# Reshaping a minibinder against thioredoxin

The target is a thioredoxin from Micrococcales, and the starting design is a helical minibinder of 92 residues. Every structure and every effect on binding described here comes from computation, not experiment.

Target sequence: MTAKATTSATFEQDVLQADGPVLVDFWAEWCGPCRMVSPVLDEIAAENPDKITVLKLNVDENPDLAMKYQITSIPAMKVFDKGEVKTSIIGAKPKFALEQDLADYLK

Starting design: SKREELMELLRIAIEMVENFPFEDEEEKEMLLESLELDLEVVEEIPDKKLLKAAESIIGFLEFFLDYTKNEDVKKLVEEIKDMFVDFLIENQ

Predicted starting complex, target first:
């Protein structure tokens, strides 16, 4: 299953006002490594549906949000909880490393 | 063209990784998967995004230099990275 997209128009509702932790996957079409990370994140979300939600944000289509959250390199992931960034993960990583980074949420 | 040059560099990089005697097969698979996806990306995107794609390729290789603990793999990845850095210098 593919994670839902979020945009500048929906981000407040989808992410900042969400009831639980939301991982936002920042990506772009030109980012080859993003294609490697996205299915791993979809898998983690599918295995942990009550613990974390994964959404995707295209930085070319939403440059205002990319600038606001200081996305200078992709792939980049940020976990939002209660409207605040709690965790930032940068770079392509295998599933076990991403699960370690997310361990506080996947318990 | 820039696209054809970048795709050729990616094919060379893939061959270099395929022929290298990795001790850790997961490292080999990770590099190959990334480079093969980069080849798909470069084939698909508009010309104006090609330099961004090259920057992204370099970014992953820099991450990989920090990821691997094998000094011979680091040398391989540095050689591969240098090809794409040269591409950027020549095409900016």

The binder meets the target through helices 2 and 3. Its V41, I45, K49, K52 and S56 surround target W30, while its E33, L37 and F60 rest against target M36. Salt bridges join binder E44 to target R35 and binder K49 to target D60. Each mutant is made from the running best, and all substitutions are in the binder.

## 1. S56->K

S56, in helix 3, lies against target W30. With S56->K, the binder is expected to bind far less tightly. No reliable bound arrangement emerges, suggesting that a long, charged side chain does not fit here.

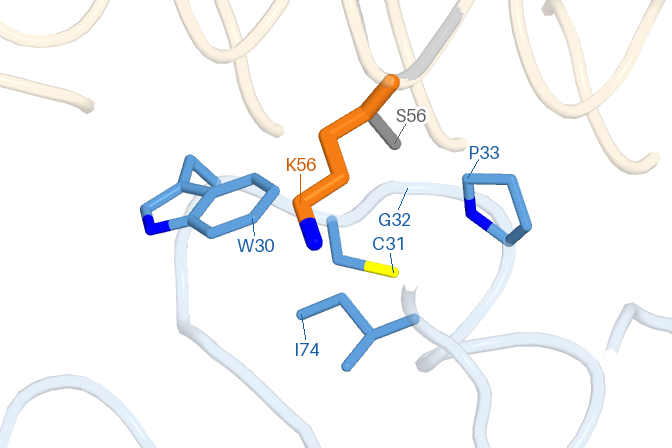
S56->K laid onto the earlier pose, with the old side chain gray, the new one orange, and target W30, C31, P33 and I74 blue. These views use one predicted model apiece and draw its polar contacts as dashes; only those that persist from model to model count as bonds in the text.

## 2. F60->Y

F60, in helix 3, touches target P33, M36 and A92. Changing it to tyrosine leaves the predicted hold neither tighter nor looser. The ring keeps the same partners, and the hydroxyl apparently adds little. F60 stays.

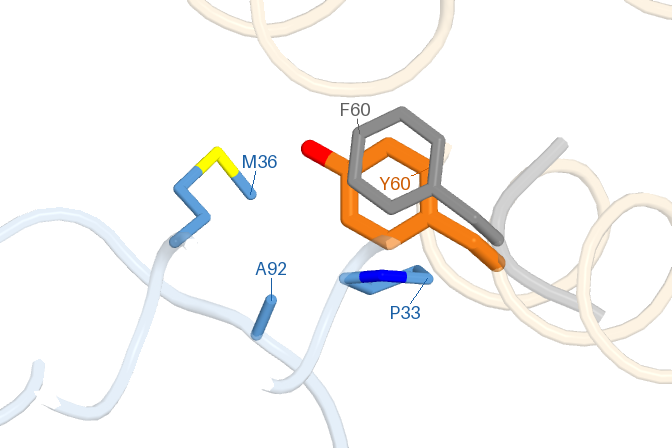
F60->Y beside target P33, M36 and A92.

## 3. E33->L and S56->Q

E33, in helix 2, contacts target M36, and S56 contacts target W30. Predicted binding after both substitutions is far worse than that of the running best. The mutant cannot be placed with confidence. Crowding at position 56 is plausible, though L33 may contribute.

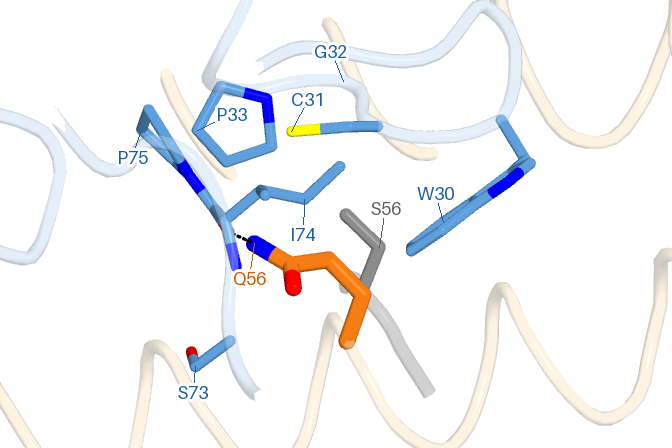
S56->Q near target W30, C31, P33 and I74.

## 4. E33->Y and E40->L

Along helix 2, E33 meets target M36 and E40 grazes target R35. This mutant's computed interface is likely worse than that of the running best. Its placement is uncertain, but removing two acids may cost attraction to the target's positive R35.

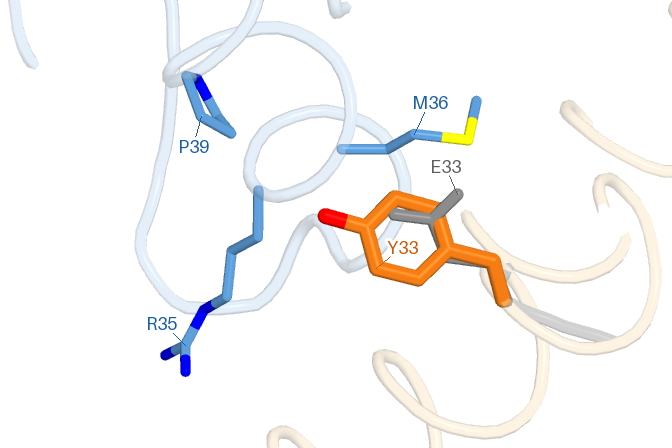
E33->Y near target R35, M36 and P39.

## 5. K52->Q and S56->M

K52 and S56, a turn apart in helix 3, both touch target W30. Evaluated together, these substitutions give a much looser predicted binder, with no dependable pose. Methionine, though uncharged, may also be too bulky for position 56; Q52's share is unknown. The starting design remains the running best.

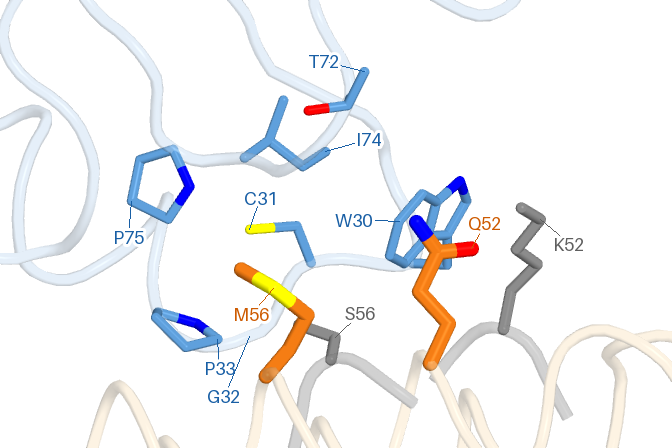
S56->M and K52->Q near target W30, P33 and I74.

## 6. M30->F

Binder M30, in helix 2, only brushes target M36, A92 and P94. M30->F likely makes a far tighter binder. The ring settles against target M36, K93 and P94, probably filling a hydrophobic hollow that flexible methionine covers poorly. This mutant becomes the running best.

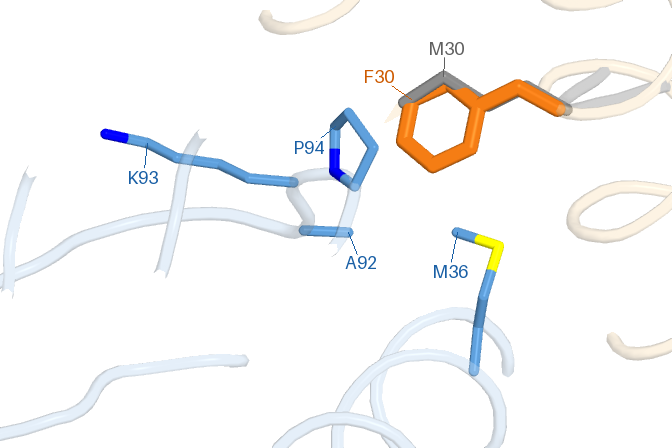
M30->F among target M36, A92, K93 and P94.

## 7. L37->E and F63->N

L37, in helix 2, touches target G32, R35 and M36; F63, in helix 3, touches target A92 and K93. With both substitutions, the binder is expected to bind more tightly.

E37 keeps target G32 and R35, and N63 skims target I90, G91 and A92. Binder F30 also gains target A92, and binder S34 gains target M36. An acid near the arginine may help, as may a small resettling of the helices, but neither substitution is tested alone. Both are carried forward.

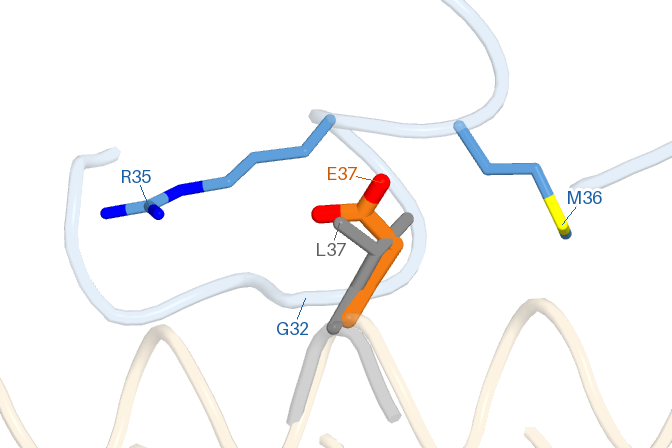
L37->E beside target G32, R35 and M36.

## 8. K49->T

K49, in helix 3, leans on target W30 and forms a salt bridge with target D60. Changing it to threonine leaves the modelled hold about the same. The bridge disappears, but T49 still touches the tryptophan and binder V41 gains target G32. Perhaps packing matters more here than charge. K49 stays.

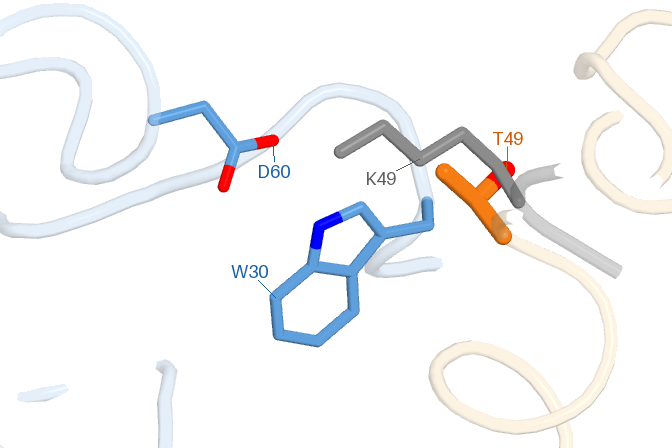
K49->T beside target W30 and D60.

## 9. E33->I

Binder E33 rests on target M36. Predicted binding after E33->I is worse than that of the running best. Isoleucine touches the same methionine, so the contacts do not explain the loss. E33 stays.

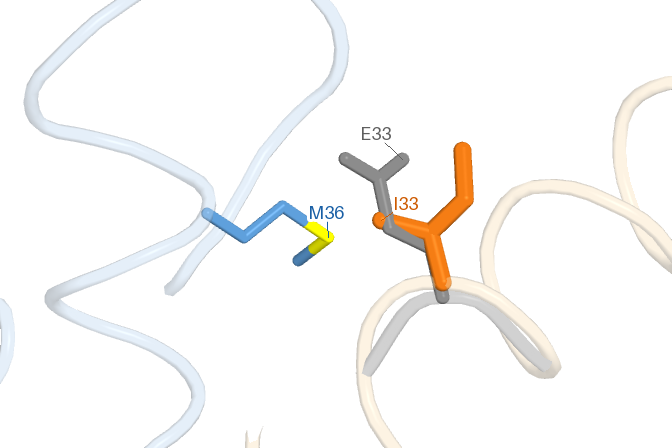
E33->I beside target M36.

## 10. S34->F

S34, in helix 2, also touches target M36. The computed interface for S34->F is likely worse than that of the running best. F34 reaches target P33 and M36, while binder E37 trades target G32 for M36. The ring may nudge the helix out of its preferred position. The substitution is dropped.

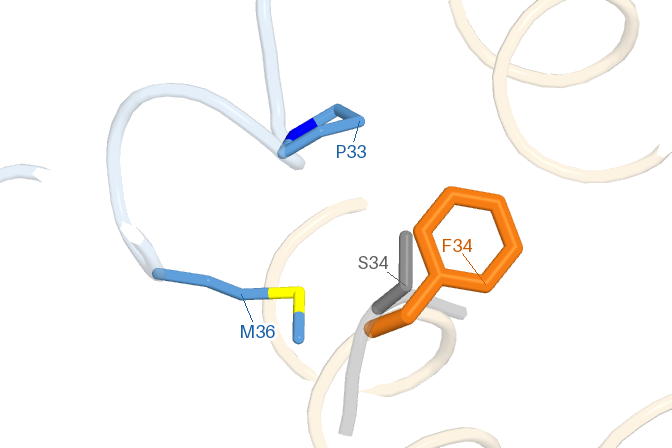
S34->F beside target P33 and M36.

## 11. F30->I and K52->I

Binder F30 spans target M36, A92, K93 and P94, while K52 flanks target W30. Together, the two isoleucines give a far looser predicted binder than the running best. No trustworthy pose results. Losing the ring is a plausible cause, although this pair cannot separate the effects.

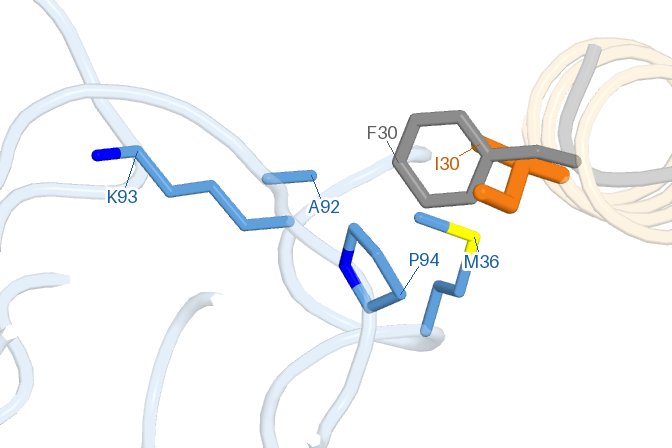
F30->I near target M36, A92, K93 and P94.

## 12. A53->V and S56->K

In helix 3, A53 lightly contacts target W30 and S56 lies against it. These substitutions likely make the binder far looser than the running best. Its position is unresolved. K56 alone gives a similar result in the starting design, so little can be inferred about V53.

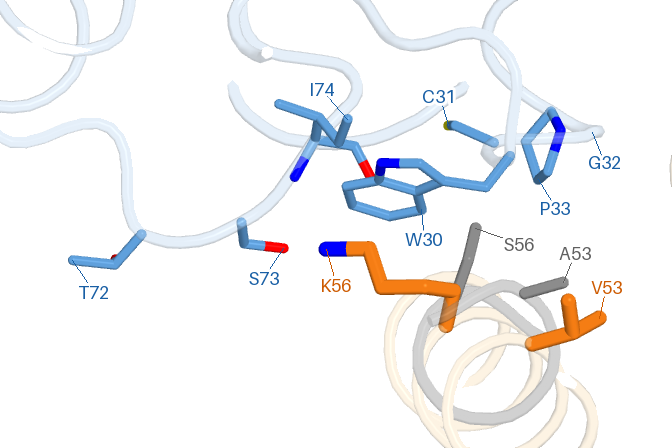
S56->K and A53->V near target W30, C31, P33 and I74.

## 13. F30->L and E37->D

Binder F30 links target M36 to the target's A92–P94 loop, and E37 touches target G32 and R35. With both substitutions, the binder is expected to bind far less tightly. L30 retains only the methionine, and binder S34 loses its own contact with it. D37 keeps glutamate's partners, which points toward the missing ring without proving it responsible. Neither substitution is kept.

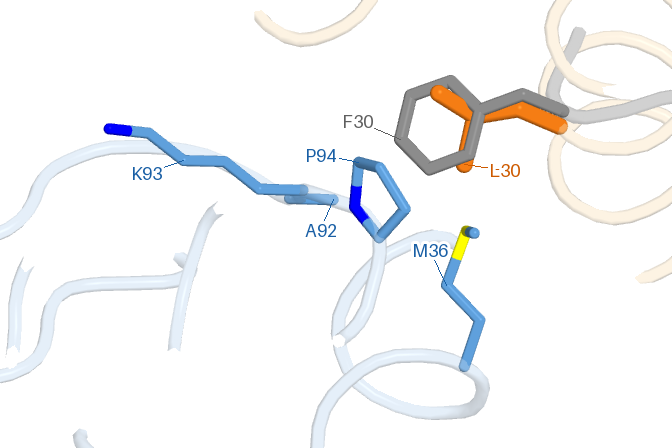
F30->L near target M36, A92, K93 and P94.

## 14. F30->I

Here the only change is to binder F30, which contacts target M36, A92, K93 and P94. The predicted effect is a far looser hold. I30 scarcely reaches the methionine and loses the loop, so this substitution is damaging even without K52->I. Hydrophobicity alone seems insufficient without the ring's breadth and reach. F30 stays.

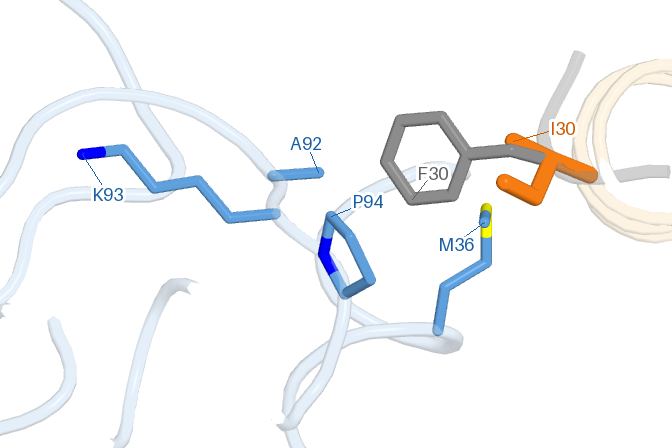
F30->I with target M36, A92, K93 and P94.

## 15. S34->G and D38->S

In helix 2, S34 touches target M36 and D38 grazes target G32 and P33. Predicted binding after this pair is better than that of the running best.

Both new residues make only faint contact, yet binder V41 gains target G32 and binder S56 gains target C31. Smaller side chains may let the surfaces approach, consistent with the S34->F result, though the credit cannot be divided. Both substitutions join the running best.

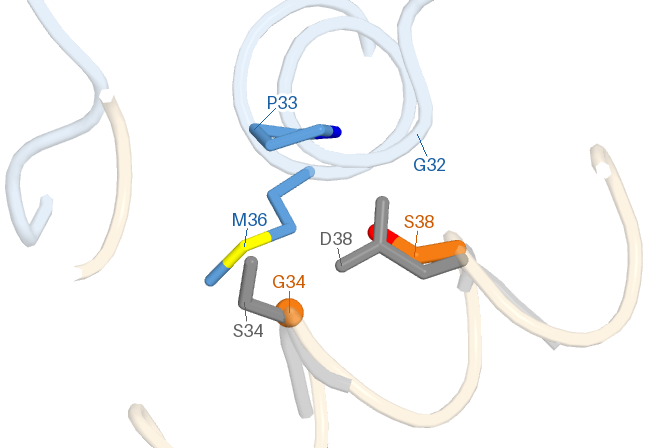
S34->G and D38->S beside target G32, P33 and M36.

## 16. M16->R and D24->L

Neither M16, in helix 1, nor D24, in a loop, consistently touches the target. This mutant's computed interface is likely about equal to that of the running best. The new residues also lack lasting contacts, which probably explains the result. Neither is kept.

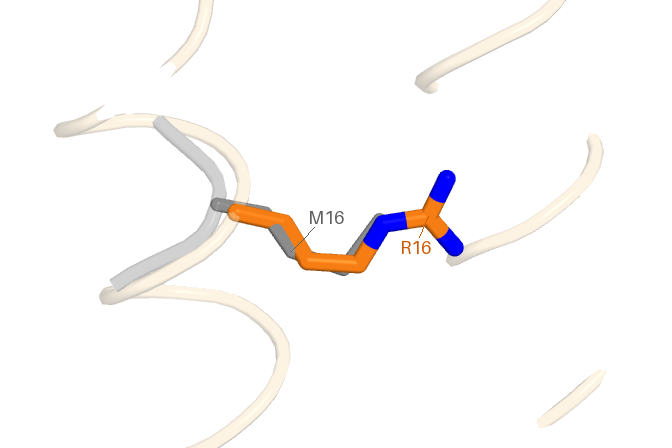
M16->R, with no target residue close enough to draw.

## 17. E44->S and K49->A

Binder E44 and K49 form salt bridges with target R35 and D60, respectively. With both replaced, the binder is predicted to be about as tight as the running best. Both bridges vanish, but A49 still touches target W30, and binder E37 now pairs with target R35, possibly compensating. The running best is unchanged.

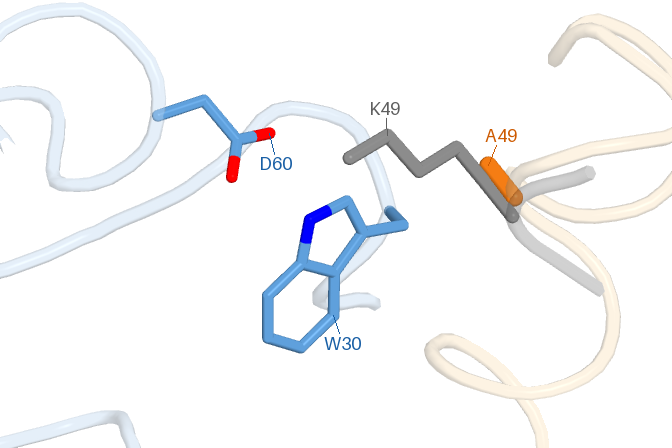
K49->A beside target W30 and D60.

## What this target wants

The best design carries M30->F, S34->G, L37->E, D38->S and F63->N. It has a confidently modelled interface and is predicted to bind far better than the start.

Final design: SKREELMELLRIAIEMVENFPFEDEEEKEFLLEGLEESLEVVEEIPDKKLLKAAESIIGFLENFLDYTKNEDVKKLVEEIKDMFVDFLIENQ

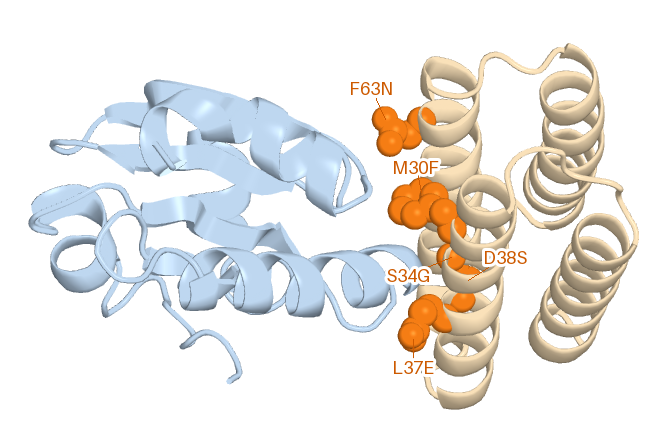
The final complex, with the target pale blue, the binder pale orange, and side chains that differ from the start as orange spheres.

The predictions most clearly favor phenylalanine at binder position 30, spanning target M36 and the A92–P94 loop. At binder position 60, either phenylalanine or tyrosine covers target P33, M36 and A92. Binder V41, I45, K49, K52 and a small S56 enclose target W30.

Acids on helix 2 appear to suit target R35: E37 touches it, and E40 and E44 form salt bridges with it in the final model, although the E44 and K49 bridges seem dispensable. Polar groups meet the target's loop, with binder N63 hydrogen bonding to the backbone of target A92 and binder Y67 to target K93. Small residues at binder positions 34 and 38 are favored as a pair.

The predictions argue against aliphatic replacements for binder F30, hydrophobic replacements for E33, a bulky ring at position 34, and long side chains at position 56.